How can a small helical protein grip a surface where exposed hydrocarbon lies among charged side chains? Nonpolar patches need covering, while nearby charges need partners or access to water. That is the problem posed by this helical site on a hemerythrin domain-containing protein from Archangium.

Target sequence: MMLDENKMNVLAQHHMLRELLVNVGELARQVAEGDAAHAEMLRDGARQLTRGLLNHMADEERFLEEMAREGQAPAAEHLAALQHNHAHQREIIASIQARLEGVHATKRLGELVEALTHAVILDMEHEEESLFGTPAQPLAPDEGARVAFARA

The starting design is an 89-residue minibinder: MRRREEEKEERKEEYKEEIKERIEKFKKTAKEILEMLKRLLKEAEDKNPDDVDPDDVEEIILLLAADFRNFIRAIKKIIKLRIKYRRLR

Modelled complex:
């Protein structure tokens, strides 16, 4: 019962993240290509994205720990891949957050954010196929979403 | 019976469509990553060392390495689906 609610919450977060990743990734690509006009929108989107990703990874890791405690741990190779990807994404997020404290967005900020959005989208697809079973229809955001980046 | 043959044909079409979608998504993602690599190469060719932070380049390369792992997973999935499709013939 609680395990099912946690799974639905993580999947709802994937749904909400996809929209944010697409939008912020497009801003990041434009800034990486040299379009400084979108720099402040990118900075705002990157703040929202990095905060939400950190909360999402923590929620996802807690869910997987609960699965393990209940004897339902995923295959060791899939769990190791998730842990490796999360550690790597946290390093990149820290670099992005450090740059967000600078005066102006740069092409490098755009490059880092764009690369992060691609990596997260691909990781979410892998997680849905290998850790959560067959991809389900997206949940309605209002019903199951305790979307991490909606929290302060 | 005819109902079994219709169900088998429907499953073949589902596999064929999923294979098509995964190939198109793979091509789109590969093109986007290629464009990121082209931008990184152009920056290296600009020969302005003050604009290059090696820690940033390392971080981007590590992200690209993760993308290559996901590319391998995507290709394996496409192959698996093609095997399933062939078994329905």
């Amino acid at each position: 019962m609680m395990l099912d609610e946690n799974k639905m919450n993580v999947l709802a977060q994937h749904h909400m993240l996809r929209e944010l990743l697409v939008n912020v990734g497009e801003l990041a690509r434009q800034v990486a290509e040299g379009d400084a006009a979108h720099a402040e929108m990118l900075r705002d989107g990157a703040r929202q994205l990095t905060r939400g990703l950190l909360n999402h990874m923590a929620d996802e890791e807690r869910f997987l720990e609960e699965m393990a405690r209940e004897g339902q741990a995923p295959a060791a190779e899939h769990l190791a891949a998730l842990q490796h990807n999360h550690a790597h994404q946290r390093e990149i997020i820290a670099s992005i957050q450090a740059r967000l404290e600078g005066v102006h967005a740069t092409k490098r900020l755009g490059e880092l954010v764009e690369a992060l959005t691609h990596a997260v989208i691909l990781d979410m697809e892998h997680e849905e196929e290998s850790l959560f079973g067959t991809p389900a229809q997206p949940l309605a955001p209002d019903e199951g979403a305790r979307v991490a980046f909606a929290r302060a | 019976m005819r109902r079994r043959e219709e169900e088998k044909e429907e499953r073949k079409e589902e596999y064929k469509e999923e294979i098509k979608e995964r190939i198109e998504k793979f091509k789109k993602t590969a093109k986007e990553i290629l464009e990121m690599l082209k931008r990184l190469l152009k920056e290296a060719e600009d020969k302005n060392p003050d604009d290059v932070d090696p820690d940033d380049v390392e971080e981007i390369i590590l992200l690209l390495a993760a993308d290559f792992r996901n590319f391998i997973r995507a290709i394996k999935k496409i192959i698996k689906l093609r095997i399933k499709y062939r078994r329905l013939r």

All structures and binding effects here are computed estimates that only experiments could confirm. Each mutant is made from the best design so far and compared with it. Substitutions are always in the binder, and target residues are identified as such.

## Mutant 1

Q: Would K25Q+L63M+N70D be a gain or a loss for binding?

A: A predicted loss. Originally, Lys25 pairs with target Glu125, Leu63 rests against target Ile92 and Ala115, and Asn70 hydrogen-bonds to target Asp123. The mutant has no reliable placement. Asp70 might repel that aspartate, but no substitution can be singled out.

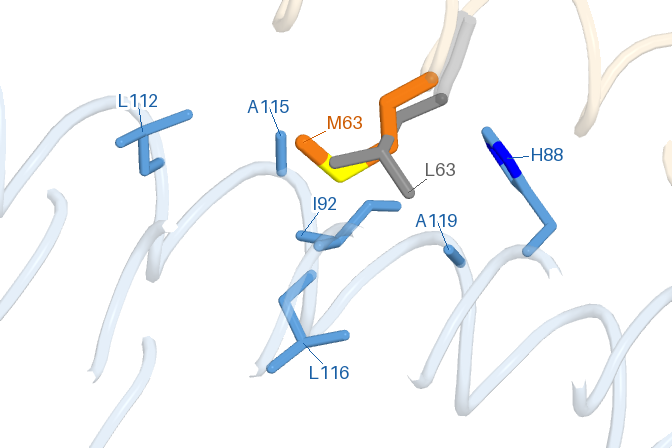
L63M near target Ile92 and Ala115, with the old side chain gray, the new one orange and target residues blue. In every panel, a dashed line is a polar contact in that particular model; a bond that most other predictions lack is treated as absent in the text.

## Mutant 2

Q: Is R39V going to bind the target worse?

A: Yes, worse, the prediction says. Arg39, on the first helix, forms salt bridges with target Glu33 and Glu114. Valine is short and uncharged, which may explain why no convincing complex emerges.

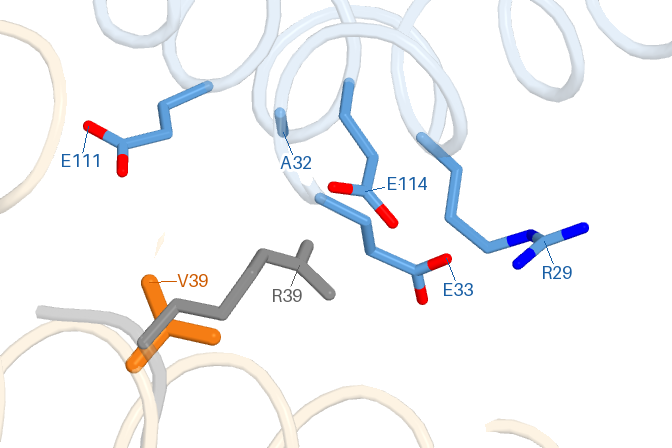
R39V overlaid on the earlier pose, near target Glu33 and Glu114.

## Mutant 3

Q: How would you characterise the outcome of R39K+E43N+L63F?

A: Impaired binding is predicted, with no dependable pose. Lysine keeps the charge of Arg39, asparagine removes the charge that pairs Glu43 with target Arg108, and phenylalanine adds bulk where Leu63 meets target Ile92. Any could be responsible.

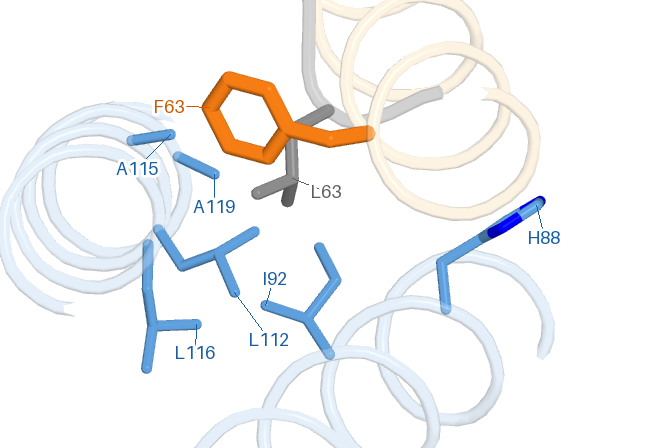
L63F near target His88, Ile92 and Ala115.

## Mutant 4

Q: Does E59D gain or lose affinity?

A: It gains a great deal of predicted affinity and becomes the best design so far. On the second helix, Asp59 keeps the contact Glu59 makes with target Ile92 but loses the hydrogen bond to target Ser95. Meanwhile Glu43 gains a salt bridge to target Lys107, and Ile60 meets target Glu111. The shorter acid may let the helices seat better.

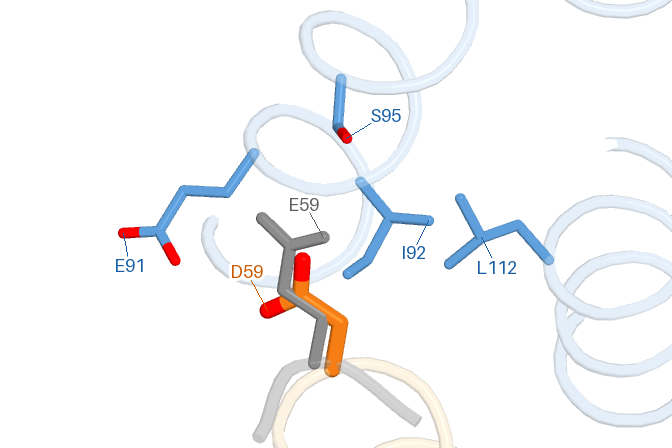
E59D near target Ile92 and Ser95.

## Mutant 5

Q: Is the effect of E43Q on affinity positive, negative or null?

A: Strongly negative, as computed. Glu43 pairs with target Lys107 and Arg108, and with glutamine the binder's position becomes uncertain. The side chains are similar in shape, so the charge probably matters, despite the nearby target Glu111.

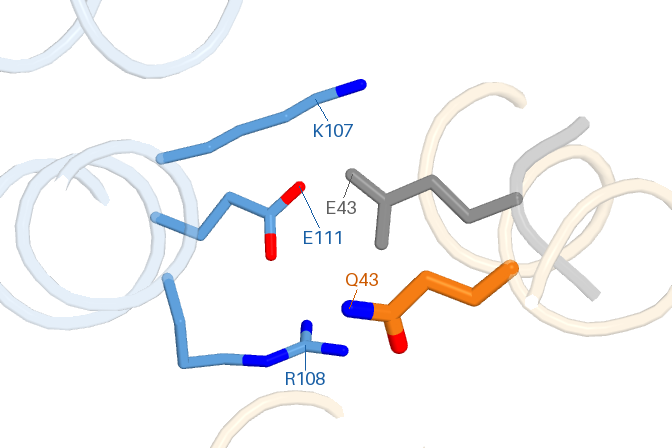
E43Q overlaid on the earlier pose, near target Lys107, Arg108 and Glu111.

## Mutant 6

Q: Does M36L+R39S strengthen the binder's hold?

A: No, modelled binding gets much weaker. Met36 lies against target Glu114, Ala115 and His118, beside the salt bridges of Arg39. Neither replacement keeps a lasting contact, and the binder adopts a different pose.

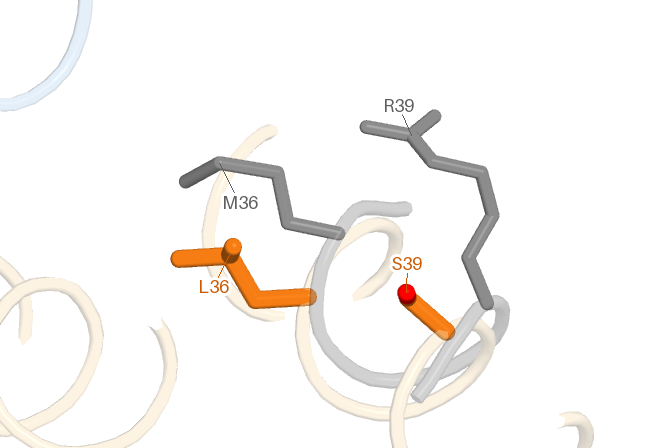
M36L+R39S, with the old binder laid onto the new pose and no target residue close enough to draw.

## Mutant 7

Q: Would L63I+F71L be a gain or a loss?

A: A large predicted loss. Leu63 nestles among target His88, Ile92, Ala115, Leu116 and Ala119, whereas Ile63 meets target Glu111 and Leu112. Phe71 only grazes target Leu122, and Leu71 makes no stable contact. The binder shifts, drawing Glu32 and Met36 off target His118.

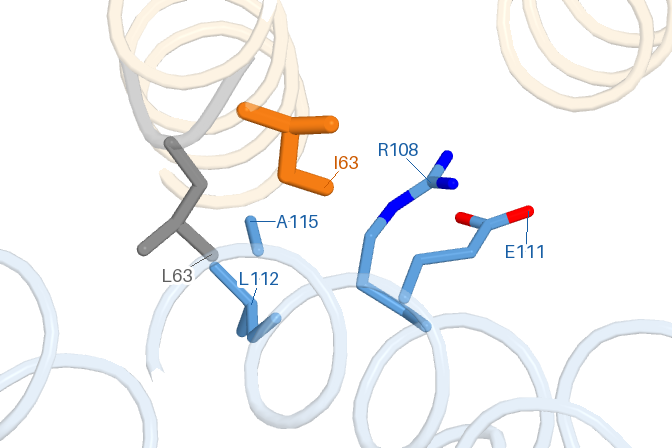
L63I near target Glu111 and Leu112, with the old binder laid onto the new pose.

## Mutant 8

Q: Is E14A+M36L going to bind worse?

A: Yes, it is expected to. Position 14 has no lasting target contact either way. Leu36 keeps target Ala115 and picks up target Glu111, but loses target Glu114 and His118, perhaps through shorter reach.

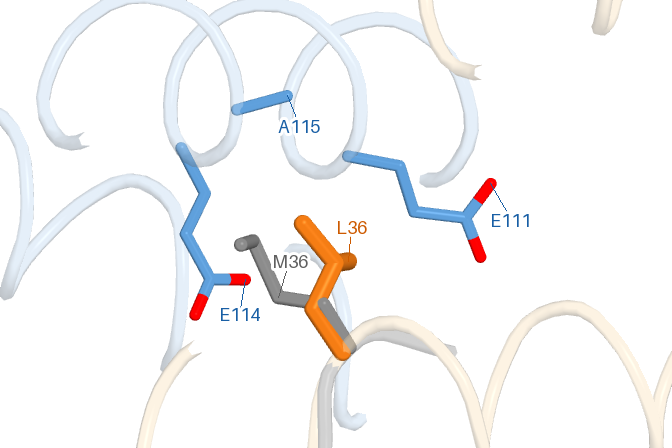
M36L near target Glu111, Glu114 and Ala115, with the old binder laid onto the new pose.

## Mutant 9

Q: How would you characterise the outcome of R39G?

A: Greatly impaired binding is predicted. Glycine cannot pair with target Glu33 or Glu114 and may also loosen the helix. The pose shifts, pulling Thr29 off target Leu122 and Glu32 off target His118. New contacts from Asp59 apparently do not compensate.

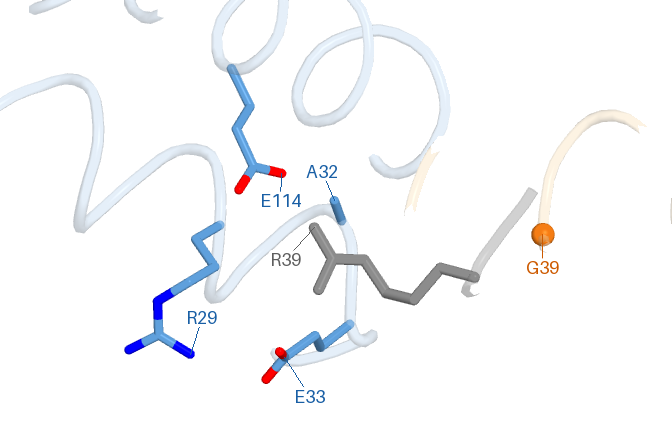
R39G near target Glu33 and Glu114.

## Mutant 10

Q: Does R39Q+E43D+R73N gain or lose affinity?

A: It loses much of its computed affinity. The binder sits differently, and positions 39 and 43 lose their salt bridges, although aspartate remains negative. Arg73 lies against target His126, while Asn73 merely brushes target Leu122.

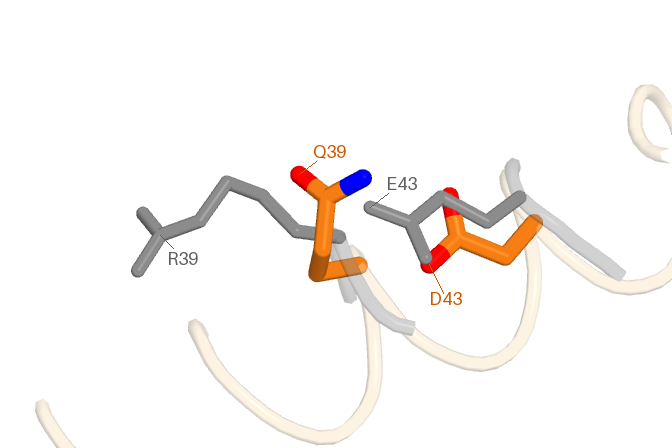
R39Q+E43D, with the old binder laid onto the new pose and no target residue close enough to draw.

## Mutant 11

Q: Is the effect of Y15F+E43L positive, negative or null?

A: Strongly negative in the model, which finds no trustworthy placement. Tyr15 has no stable target contact to lose. Leu43 is the likelier cause, since it cannot pair with target Lys107 or Arg108.

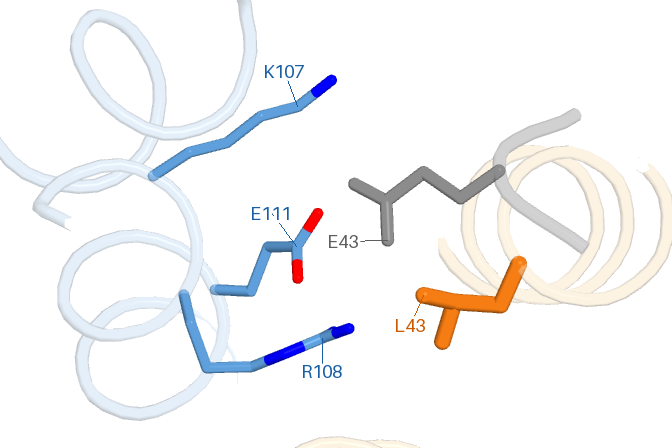
E43L overlaid on the earlier pose, near target Lys107 and Arg108.

## Mutant 12

Q: Does M36L alone strengthen the binder's hold?

A: No, predicted binding gets much weaker, and the pose is unresolved. Flexible methionine may follow the surface of target Glu114, Ala115 and His118 better than branched leucine. The contacts do not explain why the loss is milder alongside E14A.

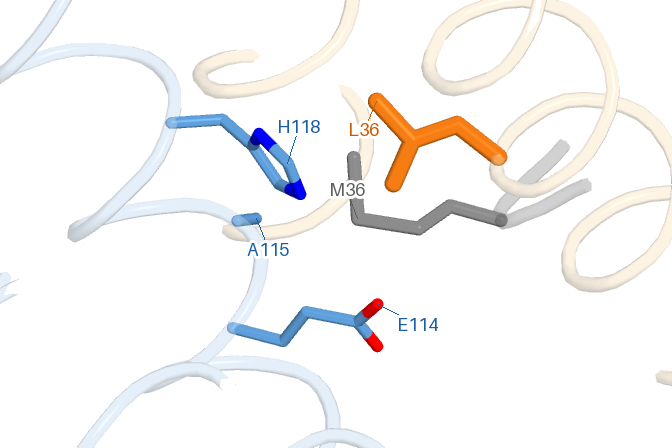
M36L overlaid on the earlier pose, near target Glu114, Ala115 and His118.

## Mutant 13

Q: Would E10M be a gain or a loss?

A: Neither one, as predicted, so it is not kept. Position 10 has no persistent target contact before or after. Elsewhere, Leu40 meets target Glu111, and Glu43 loses its salt bridge to target Arg108.

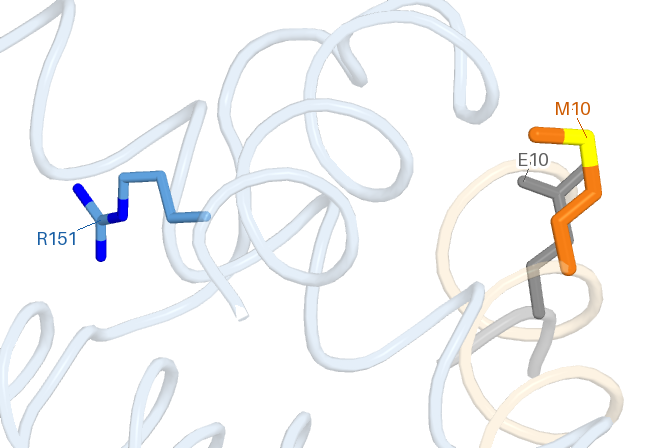
E10M near target Arg151.

## Mutant 14

Q: Is T29V+E32Q going to bind worse?

A: No, it is predicted to bind better and becomes the best design so far, retaining E59D. Position 29 moves from target Leu122 to target His118, and Gln32 hydrogen-bonds to that histidine, which Glu32 simply touches. The pose shifts, bringing Phe26 onto target Leu122 and pairing Arg22 with target Glu125. Better nonpolar coverage may help, but the substitutions cannot be credited separately.

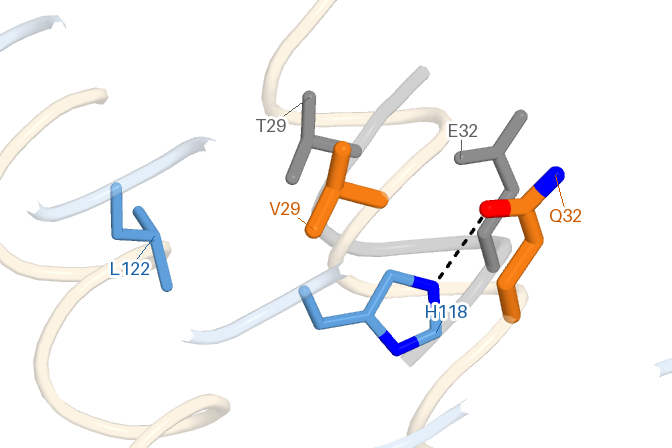
T29V+E32Q near target His118 and Leu122.

## Mutant 15

Q: How would you characterise the outcome of E43Q+D55Q?

A: Greatly impaired binding, by the computation. Gln43 trades the salt bridge to target Arg108 for hydrogen bonds to target Arg108 and Glu111, probably a poor substitute. Position 55, previously without a stable contact, just grazes target Arg99. Val29 also leaves target His118.

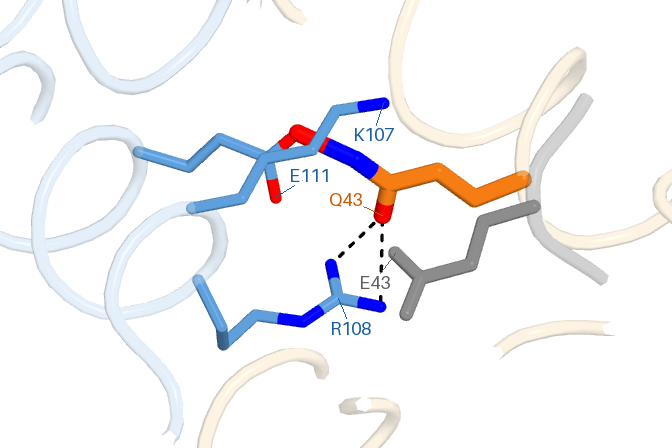
E43Q near target Arg108 and Glu111.

## Mutant 16

Q: Does R22H+L63I gain or lose affinity?

A: It loses predicted affinity heavily. Shorter, largely neutral His22 gives up the salt bridge from Arg22 to target Glu125. Ile63 keeps target Glu111 and Leu112 but exchanges target Arg108 for Ala115. The binder shifts and Phe26 leaves target Leu122, though which substitution drives this is unclear.

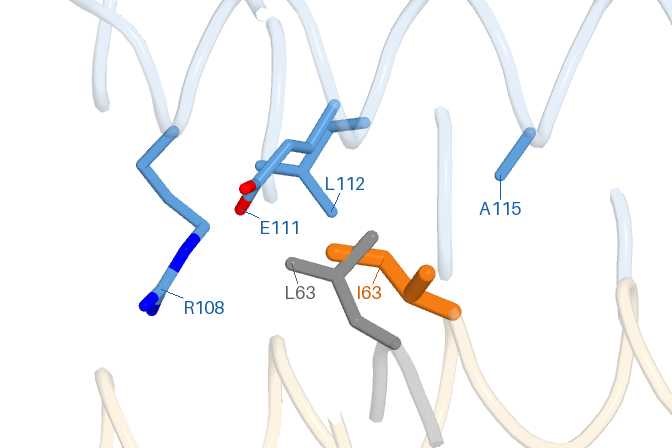
L63I near target Glu111, Leu112 and Ala115.

## Mutant 17

Q: Is the effect of R39Y+R69T positive, negative or null?

A: Strongly negative, as modelled, with no credible pose. Tyrosine lacks the charge that Arg39 offers target Glu33 and Glu114. Threonine is probably too short to replace Arg69, which hydrogen-bonds to target Asn85 and lies along target His88.

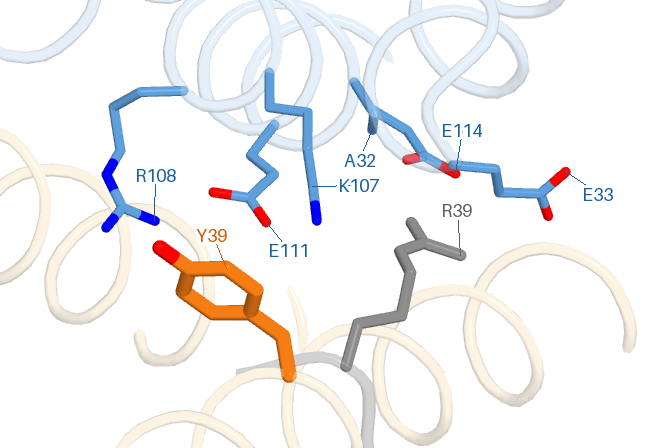
R39Y overlaid on the earlier pose, near target Glu33 and Glu114.

## Mutant 18

Q: Does I33S+E35K+K77V strengthen the binder's hold?

A: Yes, it strengthens predicted binding, and these substitutions are kept. Lys35 pairs with target Glu33, where Glu35 has no lasting contact. Val77 rests against target Glu125, replacing the salt bridge from Lys77 to target Glu129. Ser33 only skims target His118, which Ile33 packs against.

Phe26 gains target Ile121, while Gln32 loses its hydrogen bond and Arg39 its contacts with target Glu33 and Glu114. The charge reversal at 35 plausibly helps, but is never tested alone.

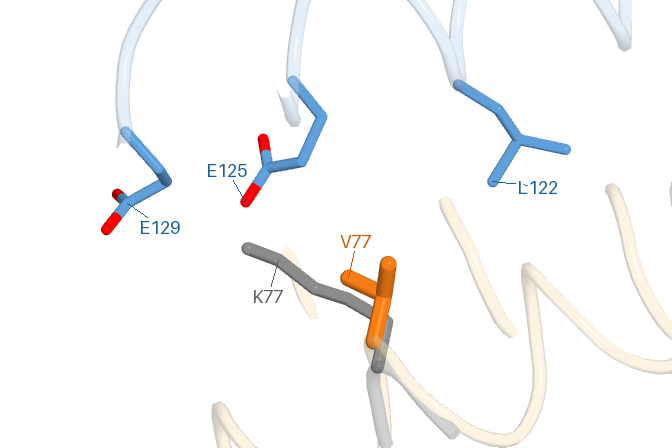
K77V near target Glu125 and Glu129.

## What this target wants

The best design overall carries T29V+E32Q+I33S+E35K+E59D+K77V. It has a confidently modelled interface and is predicted to bind far better than the start.

Final sequence: MRRREEEKEERKEEYKEEIKERIEKFKKVAKQSLKMLKRLLKEAEDKNPDDVDPDDVEDIILLLAADFRNFIRAIKVIIKLRIKYRRLR

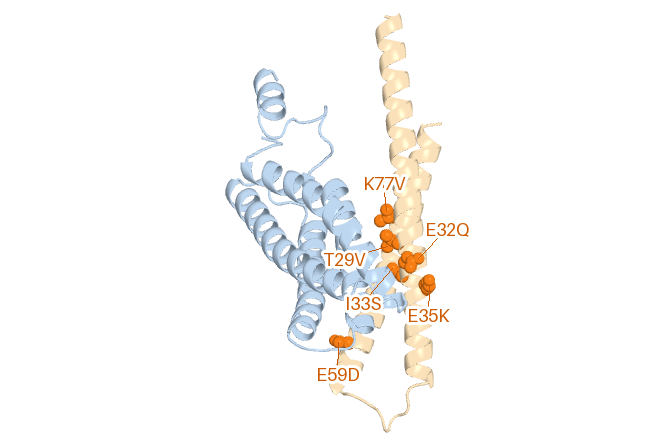
The final complex, with the target pale blue, the binder pale orange and side chains that differ from the start as orange spheres.

The predictions favor acids facing the target's basic patch at Arg99 and Arg108, supplied by binder Glu43, Asp56 and Asp59. Aspartate at 59 is the only improvement traced to a single substitution.

They also favor positive side chains facing the target's acids: binder Lys35 at target Glu33, Arg73 at target Asp123, and Arg22 and Lys84 toward target Glu125 and Glu129. Every mutant replacing binder Arg39 fares worse, although that residue makes no steady contact in the final model.

Between these charges, the favored design offers nonpolar side chains. Binder Phe26 covers target Ile121 and Leu122, Val29 meets target His118, Met36 lies along target Glu111 and Glu114, and Leu62 and Leu63 cover target Ile92 and Leu112. Binder Arg69 and Asn70 add hydrogen bonds to target Asn85 and the backbone of target Ala115.

The predictions argue against neutralising Glu43, trading Arg39 for a small uncharged residue, or putting leucine at 36. Replacing Leu63 also looks risky, though it is only ever changed alongside other substitutions.